A nanobody against a stress-response A/B barrel protein

Let's begin with a tyrosine. It sits on a strand of our target, a stress-response A/B barrel domain-containing protein from Gammaproteobacteria, and it offers a binder an aromatic ring, a hydroxyl group and an accessible stretch of backbone. Every structure and binding effect here is a computed estimate that only experiments could confirm.

Here is the target: MPQLIKHIDKIAREKQRDVLYVQFDRKVYSSDNYEKWKARTRFIHWLQQNRIAYEKCGCFASENSMESYQGQLYIDIAYDESLAEYQKLSEHLECADGRMKIKGLLFYYVSLEQAMKNKHHDDEGFWERWAENF

And here is our starting nanobody: QVQLVESGGGLVQAGGSLRLSCAASRSLSSKYVTGWYRQAPGKQRELVADILPNEKTNYADSVKGRFTIARDNAKNTAYLQMNSLKPEDTAVYYCNAYHPKQPFDRLWGQGTQVTVSS

The two are predicted to dock like this:
């Protein structure tokens, strides 16, 4: 099996908290070459300059579809509006009224409660068995 | 787990009015989008109206000028005032709420029937 990019809900279960990620609107970014999307490259640079840890992530896992990686990034900052590091990220990505500042960049979260609905995906061999029946 | 409960549906003659209510079982963040969808038999569910965290409202073209959405955050309740009702407005009306950072995790009510007789 190739190295698998973790779904965002698995990351939430590992972190035992709500988790933040960005996704890219495919109506704006229609090519499959996410490494060439300038907004994504600039955002990664901003994360690096601010010493914010991040990693590739998949969307919330679905048992009804297969999805290839589409450029999403988990951001290793707690979702807590009282924290300065969250406020810095939020001010970078969104206007005060919640509109996105960067065209086609979408700022989302997954709660731990939602992620726990997929806890059975952590069972040894689950994805292998699912793939055999897909 | 937040539940949405609709009320206020019923049978009304064309030209009449109804007011739908959507009560949340507990407080939702002021950052939630709240709205109403409807589905007639054999048709796709469609957006009727929503109200955004910044209080901006959106309406389907078919209901503009006739329907008004409002929200009372103190009561955890949203309202849809429906005036000048037409037989074409007959549908099951569903309340919906979601956080803009979780657009895939929608809260839905069980629906309330609105029937407009000619």
């Amino acid at each position: 099996m190739p190295q698998l990019i973790k779904h965002i809900d698995k990351i939430a279960r590992e972190k035992q908290r709500d988790v933040l990620y960005v996704q890219f609107d495919r109506k704006v970014y229609s090519s499959d070459n996410y490494e060439k999307w300038k907004a994504r490259t600039r955002f990664i640079h901003w994360l690096q300059q601010n010493r914010i840890a991040y990693e590739k992530c998949g969307c919330f896992a679905s048992e009804n579809s297969m999805e290839s990686y589409q450029g999403q990034l988990y951001i290793d900052i707690a979702y807590d509006e009282s924290l300065a590091e969250y406020q810095k990220l939020s001010e970078h990505l969104e206007c005060a009224d919640g509109r996105m500042k960067i065209k086609g960049l979408l700022f989302y979260y997954v709660s731990l409660e939602q992620a726990m609905k997929n806890k059975h995906h952590d069972d040894e061999g689950f994805w292998e068995r699912w793939a055999e029946n897909f | 787990q937040v539940q949405l409960v609709e009320s206020g549906g019923g049978l009304v003659q064309a030209g009449g009015s109804l007011r739908l209510s959507c009560a949340a079982s507990r407080s939702l963040s002021s950052k939630y989008v709240t709205g109403w969808y409807r589905q007639a038999p054999g048709k796709q569910r469609e957006l009727v109206a929503d109200i955004l965290p910044n209080e901006k409202t959106n309406y389907a073209d078919s209901v503009k000028g006739r329907f008004t959405i409002a929200r009372d955050n103190a009561k955890n309740t949203a309202y849809l005032q429906m005036n000048s009702l037409k037989p074409e407005d007959t549908a099951v009306y569903y309340c919906n709420a979601y956080h803009p950072k979780q657009p895939f995790d929608r809260l839905w009510g069980q629906g309330t029937q609105v029937t407009v007789s000619s």

Numbering is sequential along each chain, rather than by an antibody scheme. Our tyrosine is the target's Tyr109, and the nanobody approaches it with its CDR3 loop. Every mutation is in the binder, and each variant is built on and compared with the best design so far, which we'll call the reference.

We start with H99Y+K101F+Q102Y, all in CDR3. His99 rests against the target's Tyr109, and Gln102 hydrogen-bonds to Tyr109 and Gln114. Lys101 lies along target residues Phe107 to Tyr109, pairs its backbone with that of Tyr109 and forms a salt bridge with Glu94. The predicted effect on binding is severely detrimental, and no reliable pose emerges. Phenylalanine cannot form that salt bridge, but we can't single out a culprit.

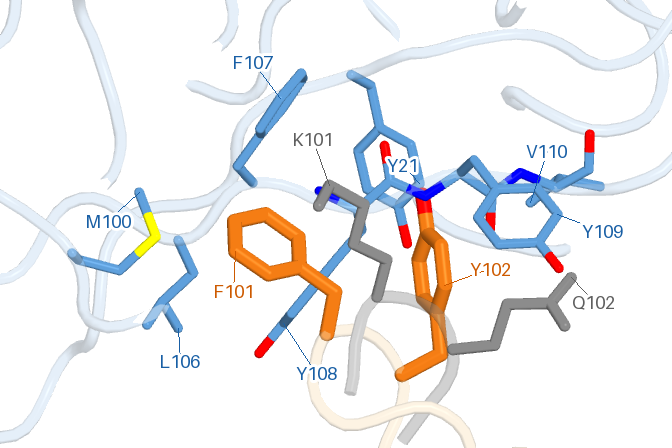
K101F and Q102Y are laid onto the earlier design's pose near target Phe107, Tyr108 and Tyr109, with old side chains gray, new ones orange and target residues blue. Here and below, any dashes link polar atoms that lie close in one sampled model; the text follows the consensus of the predictions, so the two can differ.

Now take D105A, where the CDR3 aspartate touches and hydrogen-bonds to Gln114 on a target helix. With D105A, predicted binding comes out stronger than for the reference. Alanine still touches Gln114, without the hydrogen bond. The binder's Gln102 trades its hydrogen bonds for new ones to target Ser111, and Phe104 gains contact with target Val110. Shedding a charge that is costly to desolvate may let the loop settle better. This becomes our reference.

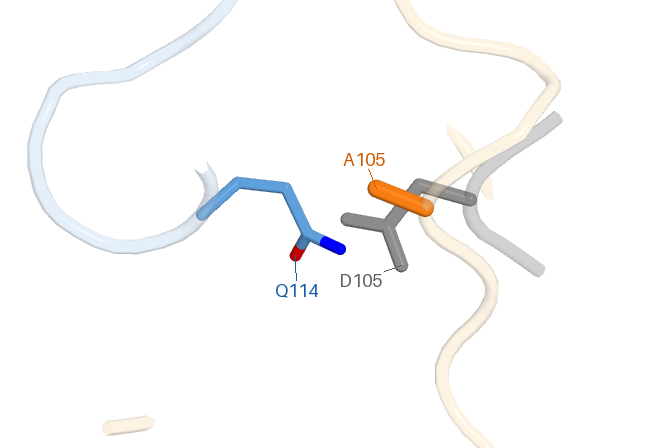
D105A is shown beside the target's Gln114.

In H99F+K101R+P103S, we alter the histidine on target Tyr109, the lysine paired with Glu94, and a CDR3 proline resting on Tyr108. Introducing these sharply decreases predicted affinity, and the binder cannot be placed with confidence. Serine may loosen a loop that proline held in shape, though any of these mutations could be responsible.

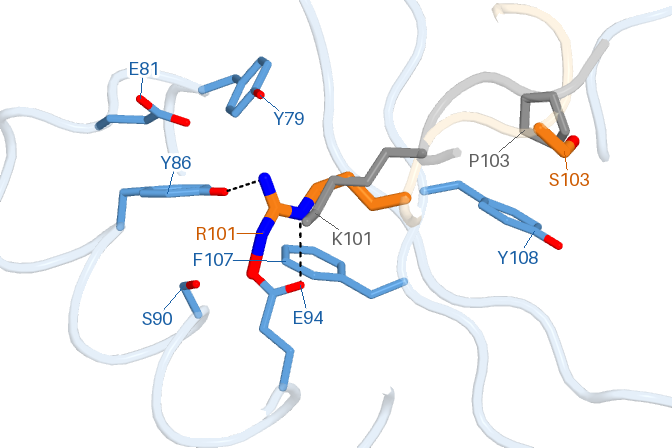
K101R and P103S are shown with target Glu94, Phe107 and Tyr108.

K31R+Y32K+F104L reaches into CDR1, where Lys31 forms a salt bridge with target Glu81 and Tyr32 just grazes Tyr109. Back in CDR3, Phe104 lies against target Phe60 and Val110. In this model, the combination appears to leave the binder much worse at binding, with no dependable pose. Aromatic rings disappear from both loops, and we can't separate the effects.

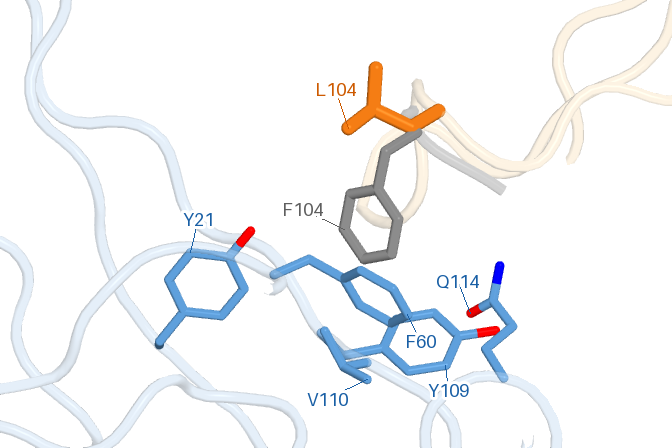
F104L is shown near target Phe60, Tyr109 and Val110.

What about K101R by itself, replacing the lysine that runs along the target strand and reaches Glu94? Introducing it greatly lowers predicted affinity and leaves the placement uncertain. The charge is conserved, so perhaps the broader guanidinium group fits poorly with the surrounding loops as they stand.

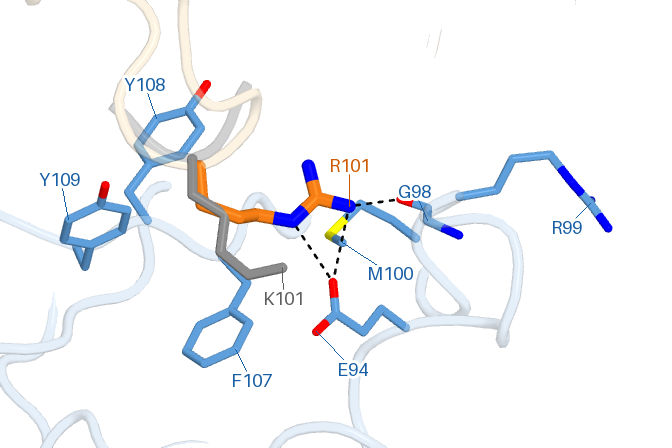
K101R is shown among target Glu94, Gly98, Phe107 and Tyr109.

K101W puts an indole ring at that same position between Glu94 and the strand. Its computed effect on binding is strongly unfavorable, and no convincing complex forms. Tryptophan might seem to suit the aromatic neighbors, but it is bulky and offers the glutamate no counter-charge.

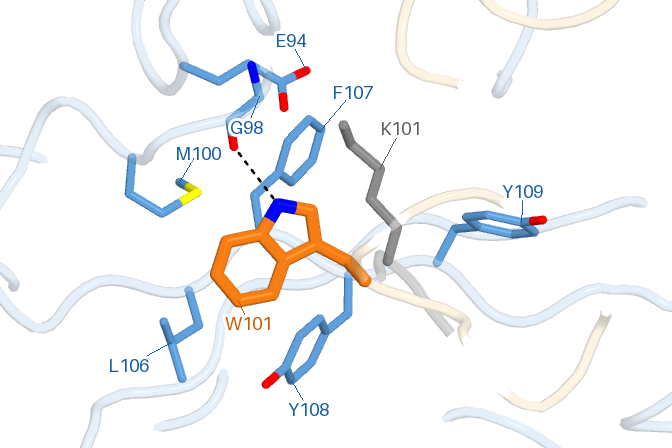
K101W is shown with target Glu94, Phe107, Tyr108 and Tyr109.

F104G removes the side chain that meets the target's Phe60 and Val110. With F104G, modelled binding comes out far weaker than for the reference, and the pose is unresolved. Glycine probably costs both hydrophobic contact and loop rigidity.

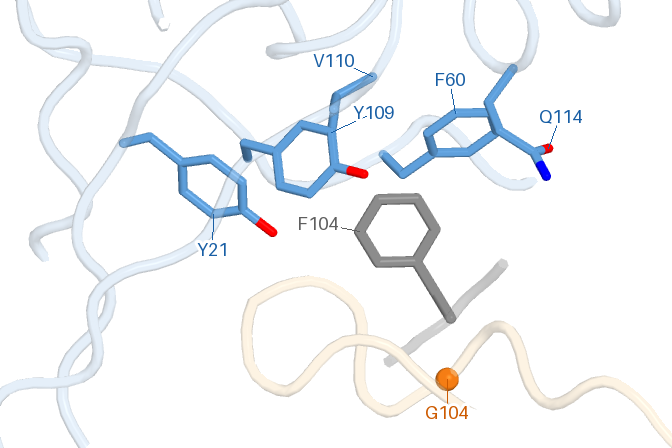
F104G is shown near target Tyr21, Phe60 and Val110.

K31I+Y32A+F104Y changes the lysine paired with target Glu81, the tyrosine at the fringe of Tyr109, and the ring against Phe60 and Val110. Introducing them markedly decreases expected affinity, with no trustworthy pose to inspect. Isoleucine cannot keep the salt bridge, so we can't judge the added hydroxyl at position 104 on its own.

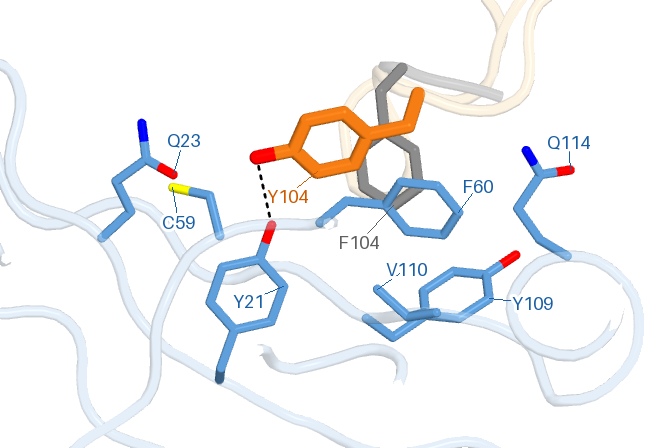
F104Y is shown with target Gln23, Phe60 and Val110.

F104L alone keeps a hydrophobic side chain facing target Phe60 and Val110. In this model, it appears to leave the binder worse at binding, and the pose is again doubtful. The loss is smaller than with glycine, suggesting that hydrophobic bulk helps and that a flat ring fits better than a branched chain.

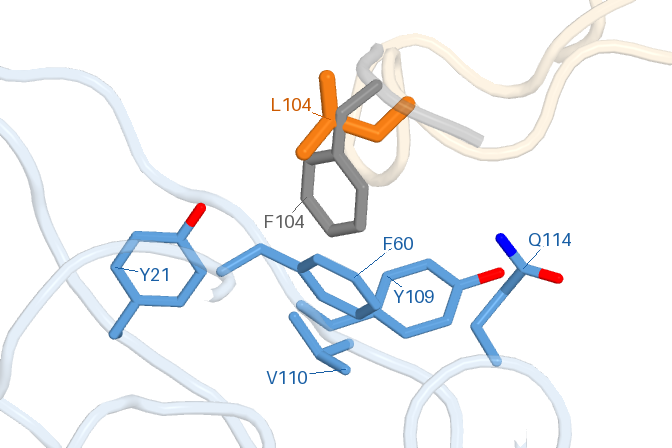
F104L is shown among target Tyr21, Phe60 and Val110.

K101Q swaps the lysine that reaches target Glu94 for a neutral, polar residue. Introducing it lowers predicted affinity steeply, and no binding mode stands out. An amide can donate hydrogen bonds, but it likely lacks the reach and charge this position needs.

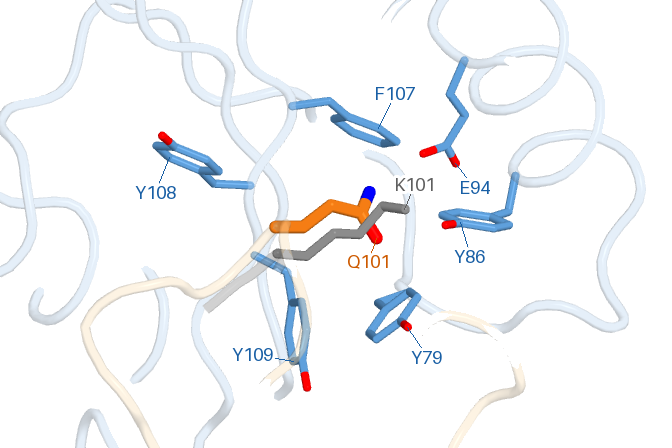
K101Q is shown with target Glu94, Phe107 and Tyr108.

We move along to Q102Y. The glutamine lies on target Tyr109 and hydrogen-bonds to both the side chain and backbone of Ser111. The predicted effect of Q102Y on binding is heavily detrimental, and the complex is poorly defined. A rigid ring probably cannot reproduce the amide's polar contacts.

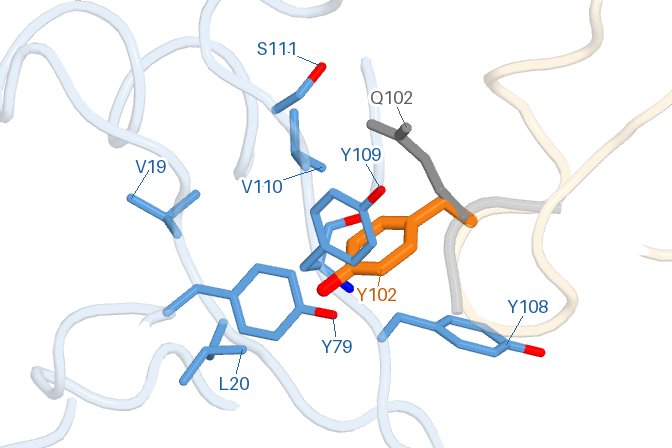
Q102Y is laid onto the earlier design's pose near target Tyr109, Val110 and Ser111.

Q102R offers Tyr109 and Ser111 a longer, charged side chain in place of that glutamine. With Q102R, computed binding comes out much weaker than for the reference, without a credible pose. Arginine has plenty of hydrogen-bond donors, so its size or charge is the likelier problem.

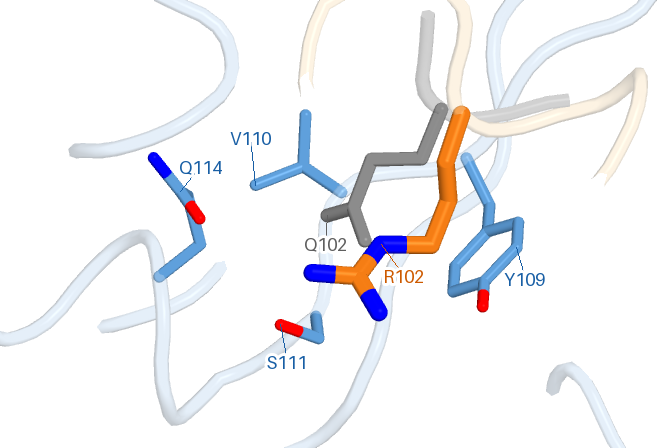
Q102R is shown beside target Tyr109, Ser111 and Gln114.

A105G takes away the methyl group touching target Gln114. Introducing it substantially decreases predicted affinity, and the binder finds no secure position. Smaller is not automatically better: alanine may supply a useful contact while restraining the backbone more than glycine can.

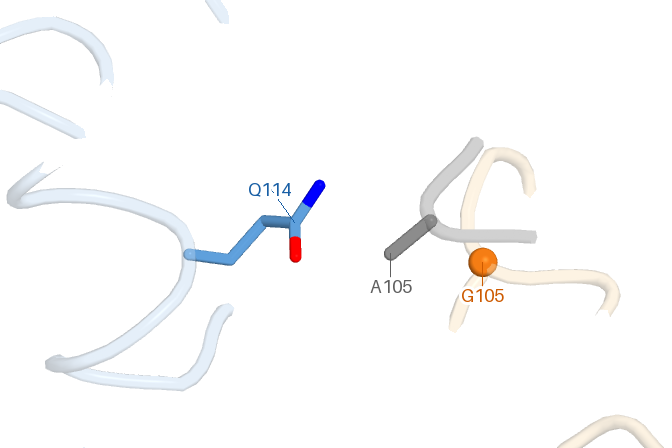
A105G is shown next to the target's Gln114.

P103R replaces the proline resting on target Tyr108. In this model, it appears to leave the binder far worse at binding, with no clear docking arrangement. Arginine can pair with aromatic rings, but that seemingly fails to make up for proline's compact shape and constrained backbone.

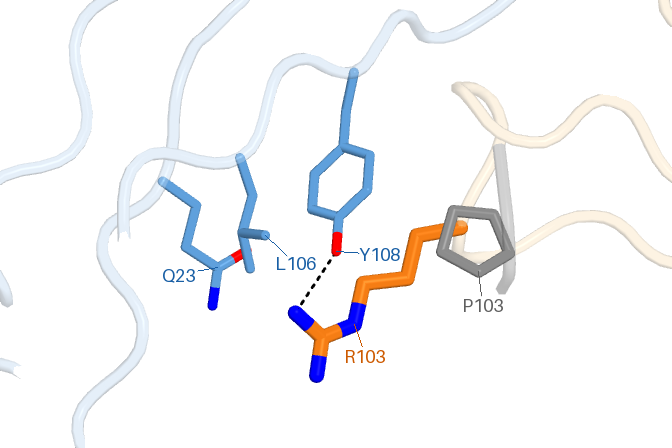
P103R is shown with target Gln23, Leu106 and Tyr108.

Q102N shortens by one carbon the side chain contacting target Tyr109 and Ser111. Introducing it raises predicted affinity. Asparagine stays on Tyr109 and hydrogen-bonds to Gln114 instead of Ser111, while the binder's Phe104 moves from target Phe60 and Val110 onto Tyr108. A shorter amide may let the loop sit more comfortably along the strand. We carry Q102N forward alongside D105A.

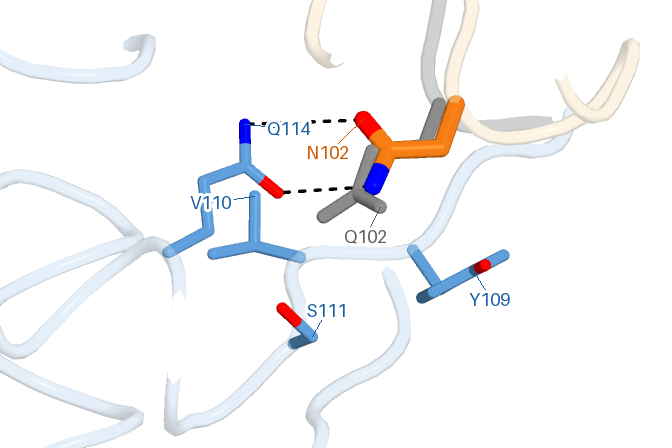
Q102N is shown among target Tyr109, Ser111 and Gln114.

K31H+P103L+A105H alters the binder's contacts with Glu81, Tyr108 and Gln114, respectively. The modelled effect on binding is strongly detrimental. His31 makes a hydrogen bond to Glu81 in place of the salt bridge, Leu103 and His105 keep their predecessors' partners, and Phe104 swings from target Tyr108 back to Phe60. Weaker charge pairing, a looser loop or crowding could each contribute. Notice that touching the same residues doesn't guarantee the same fit.

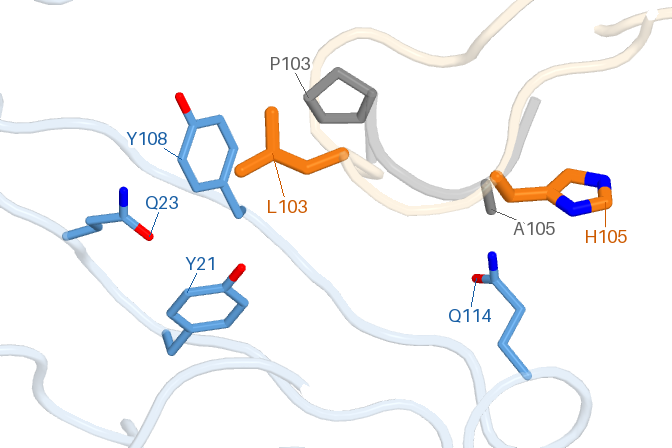
P103L and A105H are shown with target Tyr108 and Gln114.

Now consider N54W+P100L+K101R. Asn54, in CDR2, has no consistent target contact, Pro100 in CDR3 only brushes Tyr108, and Lys101 holds Glu94 and the strand. With these mutations, predicted binding comes out stronger than for the reference, and this variant takes its place.

The pose shifts. Trp54 lies against Asp97 and Arg99 in a target loop, Leu100 meets Gly98, and Lys31 leaves Glu81 for Glu94 and Gly98. Arg101 gives up Tyr108 but keeps the Glu94 salt bridge and the backbone pairing with Tyr109, adding hydrogen bonds to the backbones of Gly98 and Phe107. Remember that K101R alone fared badly in an earlier reference. Its new companions, or the intervening Q102N, may allow a pose that accommodates arginine, so no single mutation gets the credit.

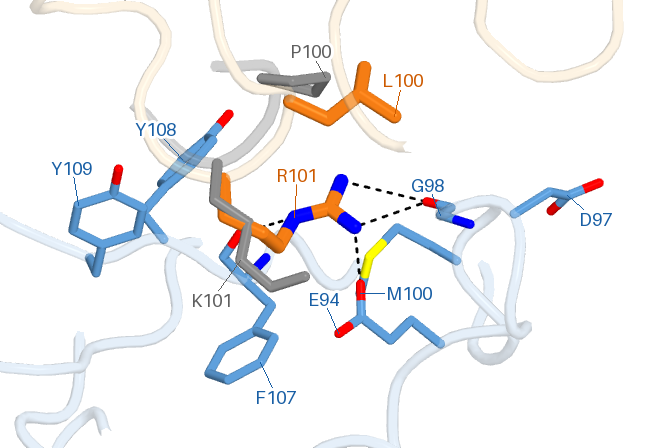
K101R and P100L are shown with target Glu94, Asp97, Gly98, Phe107 and Tyr109.

N102Y replaces the asparagine that lies on target Tyr109 and hydrogen-bonds to Gln114. Introducing it decreases predicted affinity. The new tyrosine touches Tyr109, Val110 and Gln114, but the hydrogen bond is gone, and the binder's Ala105 loses contact with Gln114. As with Q102Y, a large ring seems a poor substitute for an amide.

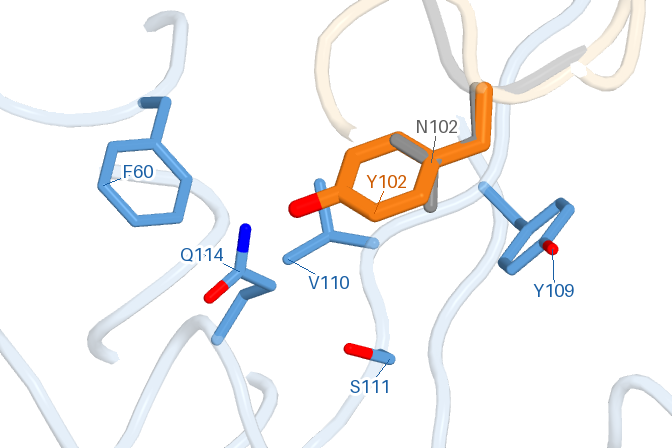
N102Y is shown beside target Tyr109, Val110 and Gln114.

That leaves N54W+P100L+K101R+Q102N+D105A as our best design. It is predicted to bind far better than the starting nanobody, although confidence in its interface is only moderate.

Here is its sequence: QVQLVESGGGLVQAGGSLRLSCAASRSLSSKYVTGWYRQAPGKQRELVADILPWEKTNYADSVKGRFTIARDNAKNTAYLQMNSLKPEDTAVYYCNAYHLRNPFARLWGQGTQVTVSS

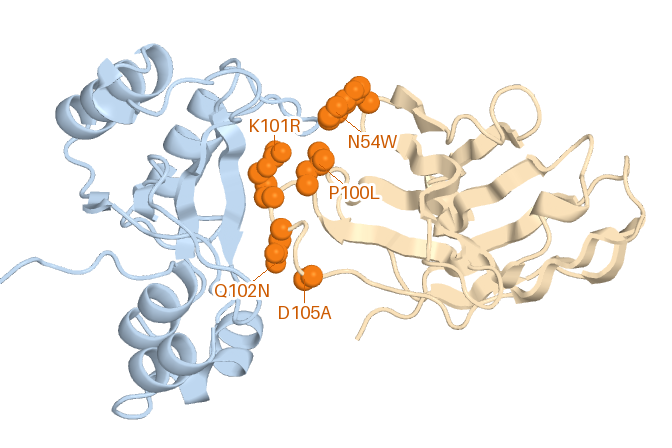
The whole final complex is shown with the target pale blue, the binder pale orange and side chains that differ from the start as orange spheres.

So what does this target want? The predictions favor a CDR3 laid along the strand from Phe107 to Tyr109, with binder position 101 pairing backbone to backbone with Tyr109 and extending a long, positive side chain to Glu94. Lysine serves in the original setting, while arginine is favored only in the remodelled one. Position 102 prefers a short amide that lies on Tyr109 and hydrogen-bonds to Gln114. Proline at 103 and phenylalanine at 104 cover Tyr108, and alanine at 105 suits Gln114 better than aspartate or glycine does.

Around that core, the best model has binder His99 on Tyr109, Lys31 paired with Glu94, and Trp54 and Leu100 against the target loop from Asp97 to Arg99, though none of these was tested alone. The predictions argue against uncharged residues at 101, tyrosine or arginine at 102, replacing the proline at 103, and glycine at 104 or 105. They also warn against adding aromatic bulk to CDR3 simply because the target strand is aromatic.